Designing a minibinder against a YmaF family protein

A loop tyrosine near the C-terminus was the most distinctive residue of this site, set beside a face of beta strands that mixed hydrophobic and charged side chains. The target was a YmaF family protein from a Clostridiaceae bacterium, and the binder was a helical protein of 89 residues. All structures and outcomes here came from computational prediction, not laboratory measurement.

Target sequence: MHSHYYLGKTTIDDGHWHNYEGMTSCDPSDPHHTHHMDGKTSLDDGHVHDYHNQTGPAIYIGGKHYHMYCAITKAADGHVHKYEDSTDMYHDEYFKKCPPCNAQCK

Starting binder sequence: GELMRKILDLQKEMEKEPKYDKVYEQINQIYARTLHMARRRGLSAEEAKEMFIRKLRENISEKDRKDPKVKKFMDLMIEDFVEDYKELQ

In silico complex, binder last:
């Protein structure tokens, strides 16, 4: 079980954009696994957007993997934003003291 | 190989101190973002390396970049990035 950190900026729509940041869902490290992202954007232009998406499958390189995602926020204030970026790298051989999804270990 | 072992050993050392948790995540996120973007743009290994270094400088605080463990980790990750990127070409 593991998760990934993500940080990004939405597209510019209705004259503004938002930041978003969080941790993905915790999932097993199966070869083609995905994660879910759920959260709220930064408060900008007087509002936030909820977002909920599934990442793409794990992309493996050099004993590490990451995920891409491409999605659209929920509507707020009459508009939506798109967001597309990568999660952080997870080092597949690193680990085992604490799962990254255990709040006590973080 | 030996480079990955050095990276893993330093990660274990940094994990003992919570102050490194955020910058560790930032470096790994910038790594994945840059790798993906450089591949899409068809950059040379040297151009991709330069992009990664620039993204680290732009997104990691000056305080963190001056920390000896963070600097060592960034240097190892840059070397690892170049090796992995060349294998993808």
């Amino acid at each position: 079980m593991h998760s990934h950190y993500y940080l990004g900026k939405t597209t510019i729509d209705d004259g503004h954009w938002h930041n978003y940041e969080g941790m993905t869902s915790c999932d097993p490290s199966d070869p083609h696994h995905t994660h879910h992202m759920d959260g709220k954007t930064s408060l900008d232009d007087g509002h936030v957007h909820d977002y909920h998406n599934q990442t793409g499958p794990a992309i493996y390189i050099g004993g590490k993997h990451y995920h891409m995602y491409c999605a659209i926020t929920k509507a707020a204030d009459g508009h939506v934003h798109k967001y597309e970026d990568s999660t952080d790298m997870y080092h597949d051989e690193y680990f085992k003291k604490c799962p990254p999804c255990n709040a006590q270990c973080k | 190989g030996e480079l990955m072992r050095k990276i893993l050993d330093l990660q274990k050392e940094m994990e003992k101190e919570p102050k490194y948790d955020k910058v560790y995540e930032q470096i790994n996120q910038i790594y994945a973002r840059t790798l993906h973007m450089a591949r899409r743009r068809g950059l040379s290994a040297e151009e991709a390396k330069e992009m990664f270094i620039r993204k680290l400088r732009e997104n990691i605080s000056e305080k963190d970049r001056k920390d000896p463990k963070v600097k060592k980790f960034m240097d190892l990750m840059i070397e690892d990035f170049v090796e992995d990127y060349k294998e993808l070409q």

Binder helix 1 met that tyrosine, target Y94, while helix 2 lay across the strands and helix 5 reached target I61 and K64. Each design was built on and compared with the baseline, the best design up to that point.

The first edit, E25M, replaced a helix 2 glutamate that rested against target Y5. The modelled interface improved greatly, and this design became the baseline. Methionine kept the contact, binder Q26 joined it on the ring, and binder Q29 gained a hydrogen bond to target D85, though some hydrogen bonds elsewhere were lost. A flexible, nonpolar side chain probably suited the aromatic surface better than a carboxylate, which is costly to strip of water.

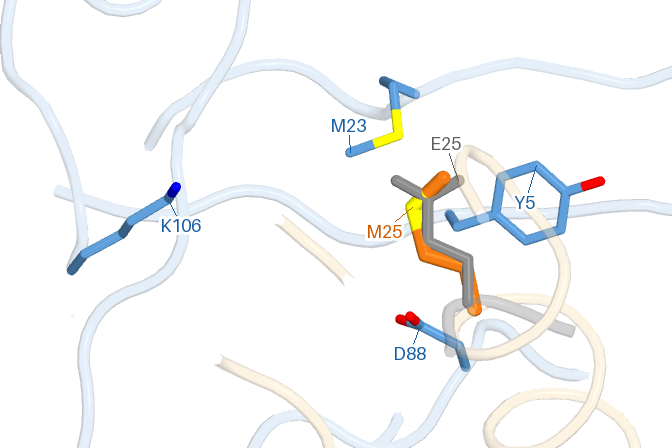
E25M is shown with the old side chain in gray, the new one in orange, and target Y5, M23 and D88 in blue. Dashes in these pictures mark polar contacts in a single prediction; the discussion ignores those that don't recur across predictions.

Y24K changed a neighboring tyrosine that had no consistent target partner. The edit was predicted to be harmless, and the baseline stood. Lysine only grazed target Y94, suggesting that this position contributed little.

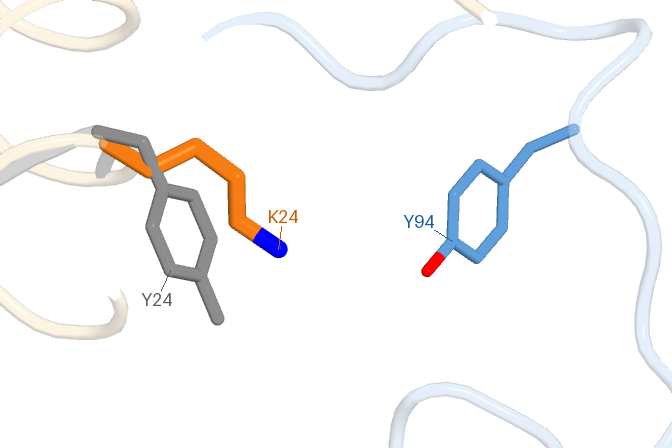
Y24K is shown near target Y94.

Q26R lengthened the helix 2 side chain that had settled against target Y5. The modelled interface held steady, and the edit was not kept. Arginine lay against target Y5, hydrogen-bonded to it and formed a salt bridge with target E21. The cost of desolvating and ordering it may have offset those gains.

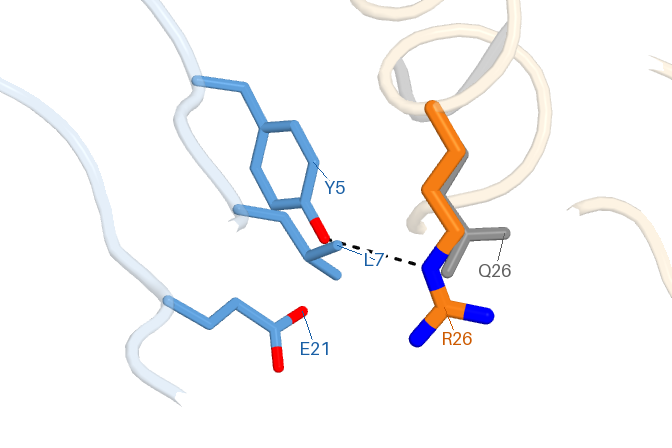
Q26R appears with target Y5, L7 and E21.

Q26L+Q29E edited the same position along with binder Q29, which hydrogen-bonded to target D85 and the S86 backbone and touched T87 and D88. The pair was predicted to destabilize the complex severely and was dropped. Leucine scarcely reached target Y5 and L7, while glutamate sat close to target D85 and against D88. Repulsion between acids was the likeliest cause, although neither edit was tested alone.

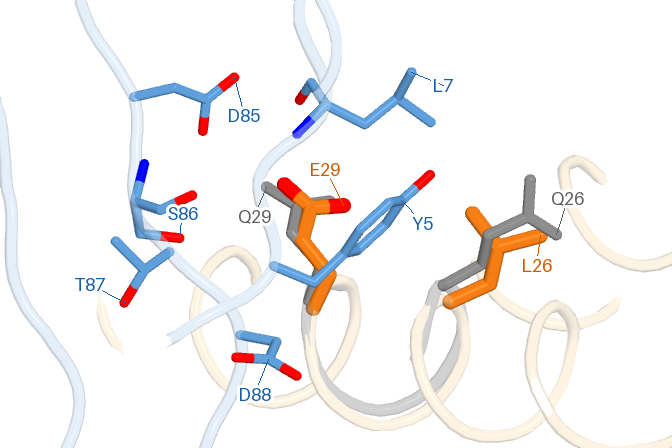
Q26L+Q29E is drawn with target Y5, L7, D85 and D88.

K22N+L35I altered two helix 2 residues, a lysine salt-bridged to target E21 and a leucine touching target I61. Together they were predicted to be harmless, leaving the baseline in place. Asparagine hydrogen-bonded to target E21 and touched Y5, and isoleucine met target I61 and Y66. Each replacement plausibly preserved enough of the old role.

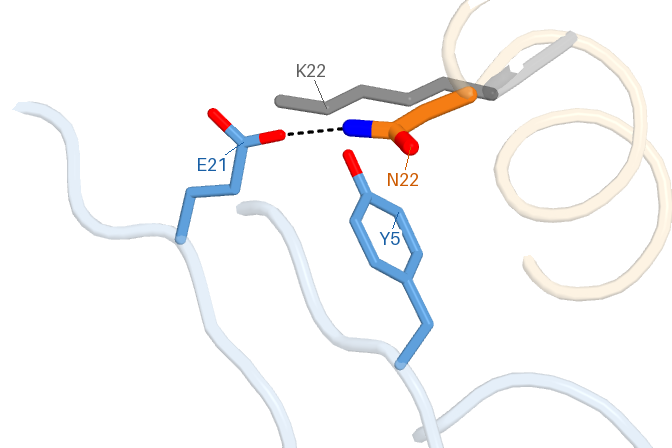
K22N is shown beside target Y5 and E21.

A32L+D84S changed a helix 2 alanine lying against target Y66 and M89, and a helix 5 aspartate that touched target I61 and paired with K64. The modelled interface deteriorated, so both edits were discarded. Leucine kept the alanine's partners, but the binder shifted and its K22 lost target E21. Serine offered target K64 a hydrogen bond in place of a salt bridge. Either crowding or weaker charge pairing could have been responsible.

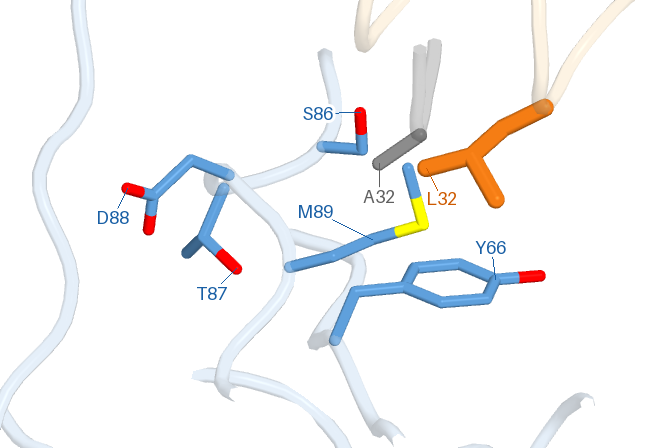
A32L appears among target Y66, D88 and M89.

K22L+H36Y replaced the lysine paired with target E21 and a helix 2 histidine that hydrogen-bonded to target Y66 and lay against it and M68. This combination was predicted to be harmful and was set aside. Leucine touched target Y5, and tyrosine kept the histidine's packing, but the salt bridge and hydrogen bond were gone. Either loss might have mattered.

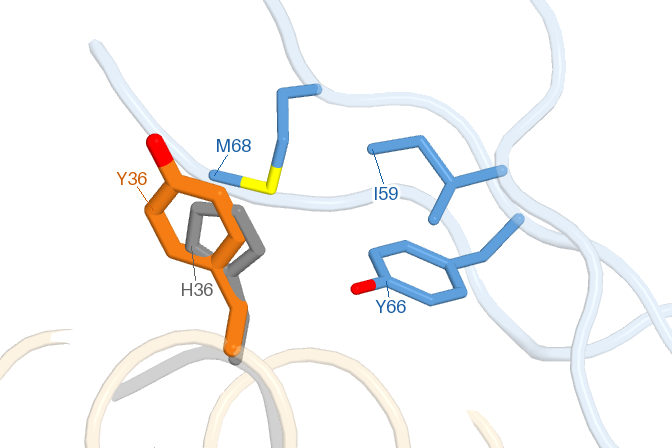
H36Y is drawn with target I59, Y66 and M68.

L88V shortened a helix 5 residue in contact with target I61. The predicted stability of the complex hardly changed, and leucine stayed. Valine still reached the same partner, so a smaller hydrophobic group apparently sufficed.

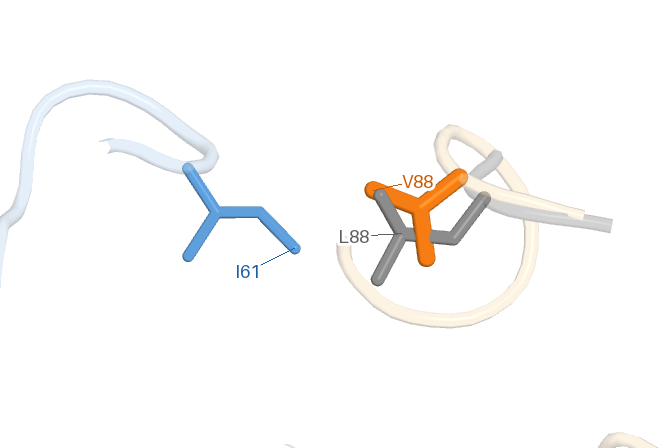
L88V is shown next to target I61.

D80W, also in helix 5, replaced an aspartate salt-bridged to target K64. The edit was predicted to be very harmful and was rejected. The binder could no longer be placed reliably, leaving no new contacts to interpret. Losing the charge pair, adding a bulky ring, or both may have disrupted this patch.

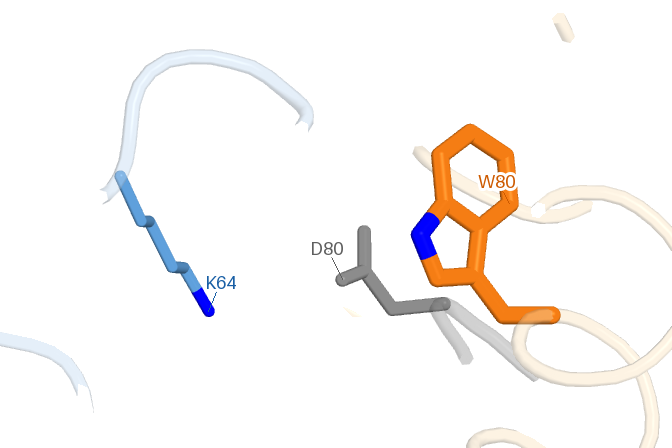
D80W appears with target K64.

H36R exchanged the histidine on target Y66 and M68 for arginine. The modelled interface deteriorated sharply, and histidine was retained. Arginine touched target M68 but lost Y66, and binder R33 lost its backbone hydrogen bond to target S86. A compact ring probably fitted this largely nonpolar patch better than a long, charged chain.

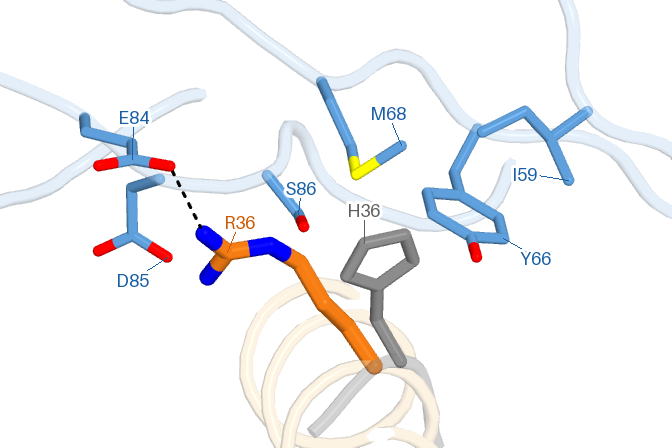
H36R is drawn with target Y66, M68, D85 and S86.

K22R+N28L changed the binder's partner for target E21 and a helix 2 asparagine that touched target D88 and M89 and hydrogen-bonded to H91. The pair was predicted to stabilize the complex, and both edits joined E25M in the baseline. Arginine preserved the salt bridge. Leucine gave up the bond to target H91, kept a backbone-to-backbone hydrogen bond with M89 and reached F95. This new hydrophobic contact was a plausible explanation, but the contributions of the two edits were not separated.

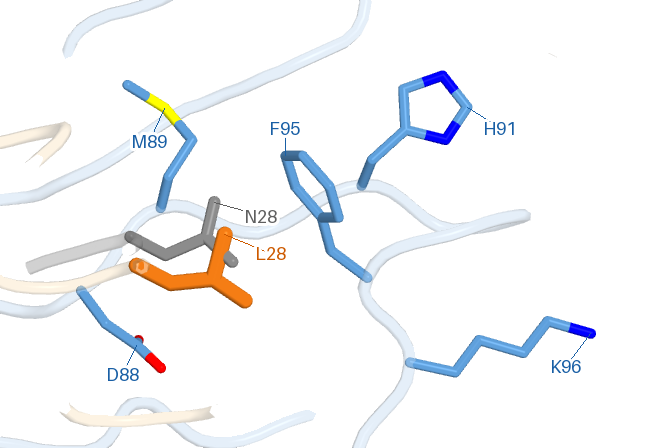
N28L is shown among target D88, M89, H91 and F95.

Q11M+K12Y edited helix 1, where the glutamine touched target Y94 and hydrogen-bonded to its backbone, while the lysine had no regular partner. The modelled interface was about as good as before, and neither edit was adopted. Methionine lay against target H91 and Y94, and tyrosine touched target Y94 and bonded to the F95 backbone. With other contacts lost, the design seemed to trade one comparable arrangement for another.

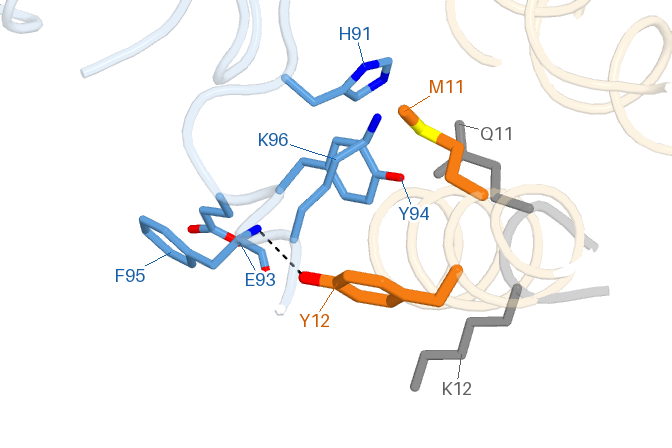
Q11M+K12Y appears with target H91, Y94 and F95.

Q11M+H36Y replaced both the glutamine on target Y94 and the histidine on target Y66 and M68. These edits were predicted to be harmless but were not carried forward. Methionine again met target H91 and Y94, and tyrosine kept the histidine's packing without its hydrogen bond. That bond therefore looked dispensable, casting suspicion on K22L in the earlier pair, although the baselines and partner edits differed.

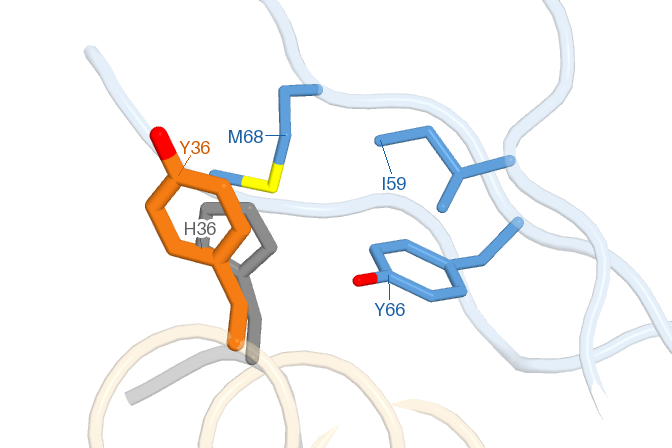
H36Y is shown beside target I59, Y66 and M68.

K12Y was then made alone, at the helix 1 lysine that lacked a lasting contact. It was predicted neither to stabilize nor to destabilize the complex, so the baseline remained. This time tyrosine lay against target K97. Its changing partners suggested that the loop offered it no well-defined pocket.

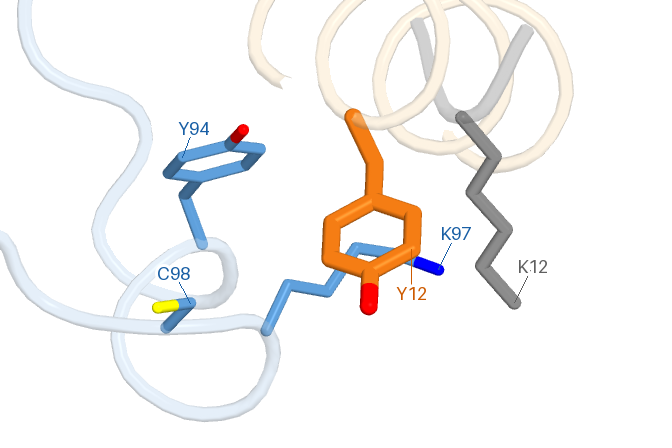
K12Y is drawn with target Y94, K97 and C98.

Y24K+Q26R replaced a tyrosine that brushed target Y94, F95 and K96, and a glutamine resting on target Y5 and L7. The modelled interface stayed level, and the pair was not kept. Lysine found no steady partner, while arginine retained the glutamine's contacts. As with the single edits, extra positive charge here seemed to offer little.

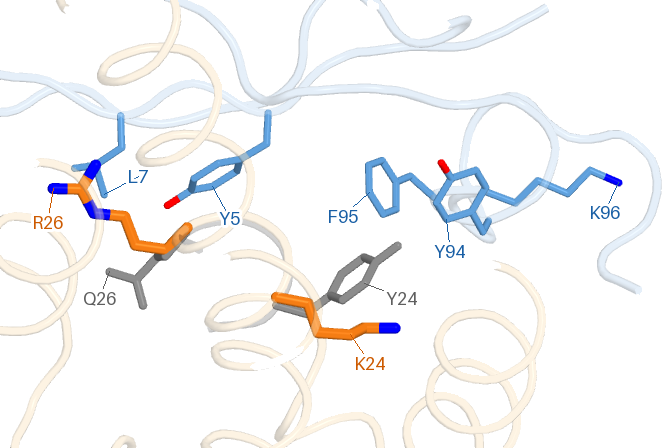
Y24K+Q26R appears with target Y5, L7, Y94, F95 and K96.

M4H+R33E changed a helix 1 methionine on target Y94 and a helix 2 arginine that had a salt bridge to target D85 and a backbone hydrogen bond to S86. The pair was predicted to be strongly destabilizing and was discarded. No dependable binding arrangement emerged. Placing an acid opposite target D85 was a likely cause, echoing the design containing Q29E, but the loss of methionine could also have contributed.

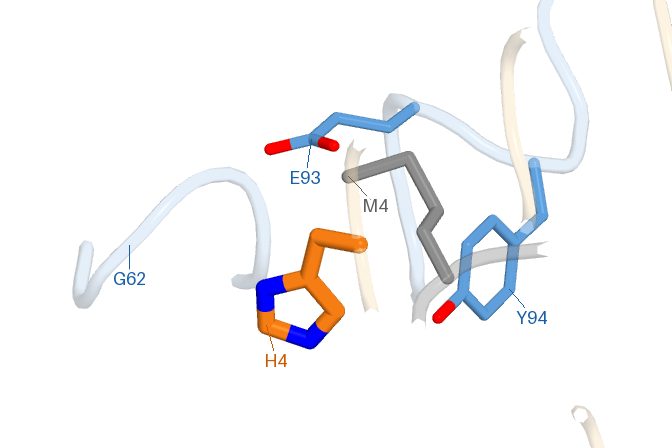
M4H is shown with target G62, E93 and Y94.

E15D shortened a helix 1 glutamate that only skimmed target K96. The edit was predicted to be harmless, and the baseline was unchanged. Aspartate made no persistent contact, so the original interaction had probably mattered little.

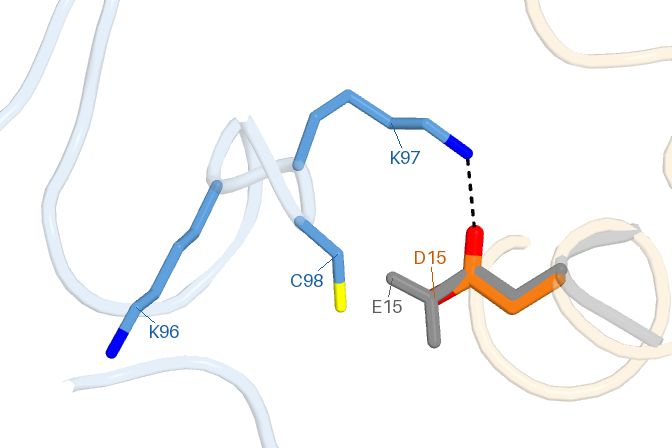
E15D is drawn with target K96, K97 and C98.

A32L, now on its own, enlarged the alanine nestled against target Y66, D88 and M89. The modelled interface deteriorated greatly, and alanine stayed. The variant had no trustworthy placement on the target. Most likely the helix approached too closely here to accommodate leucine, which would also explain the shift seen with A32L+D84S.

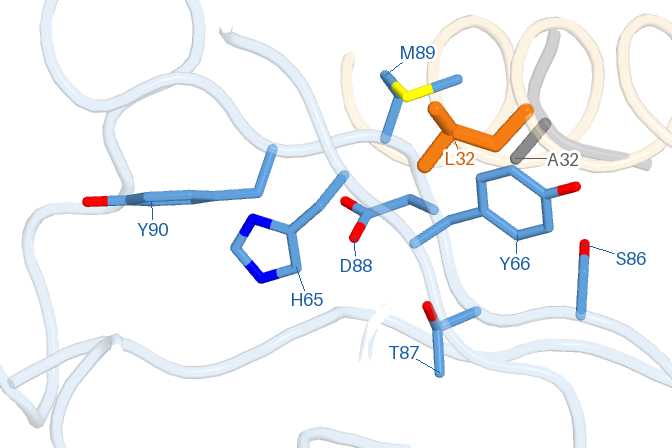
A32L is laid onto the baseline's pose, with target Y66, D88 and M89.

Q11M+D21E combined replacement of the glutamine on target Y94 with lengthening of a helix 2 aspartate that had no stable contact. The pair was predicted to be harmless and was not adopted. Methionine once more touched target H91 and Y94, perhaps compensating for the lost hydrogen bond, while the binder's new glutamate remained unengaged.

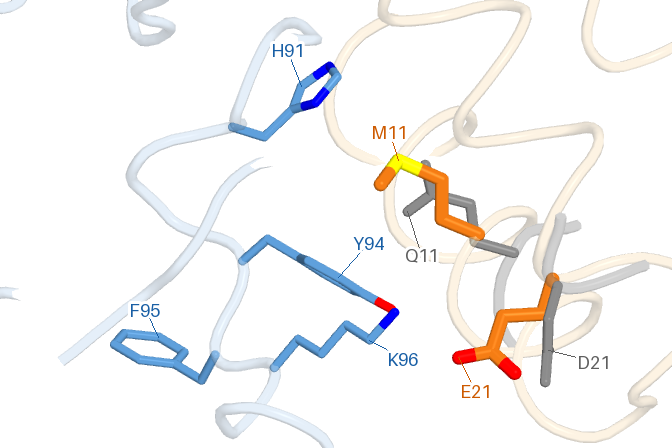
Q11M+D21E appears with target H91, Y94, F95 and K96.

The best design overall was E25M+K22R+N28L. Its modelled interface was greatly improved over the start and was predicted with confidence.

Final binder sequence: GELMRKILDLQKEMEKEPKYDRVYMQILQIYARTLHMARRRGLSAEEAKEMFIRKLRENISEKDRKDPKVKKFMDLMIEDFVEDYKELQ

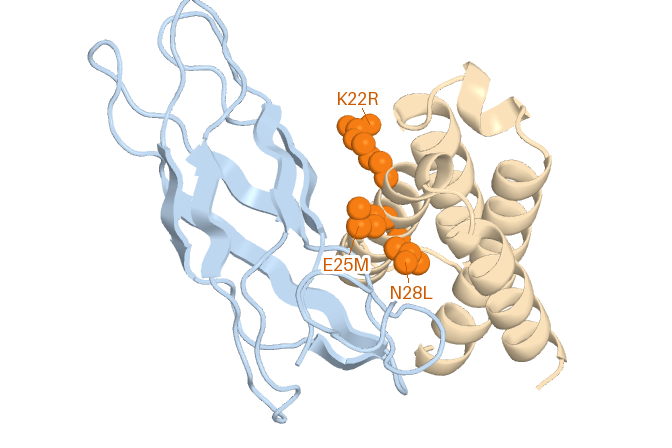
The whole final complex is shown with the target in pale blue, the binder in pale orange, and the side chains changed by E25M+K22R+N28L as orange spheres.

Taken together, the predictions favored a binder whose helix 2 carried the interface with a mix of nonpolar packing and matched charges. Methionine at binder position 25 gave the clearest gain and finished against target Y5, M23 and K97. Leucine at 28, reaching target F95, was favored together with arginine at 22, paired with target E21. Position 32 called for a small side chain such as alanine, and position 36 for a ring, histidine or tyrosine, against target Y66 and M68. Target D85 was best met by binder Q29 and R33, a neutral hydrogen-bonding group and a positive charge.

Around that core, the favored designs kept binder D80 and D84 facing target K64, aliphatic residues at 35 and 88 on target I61, and binder M4, I7 and L8 on target Y94. Binder positions 11, 12, 15, 21 and 24 tolerated the edits tried, as 26 tolerated arginine, with no predicted gain. The predictions argued against bulk at 32, arginine at 36 and tryptophan at 80. Less directly, through paired edits, they also argued against acids at 29 or 33 and against leaving target E21 without a polar partner.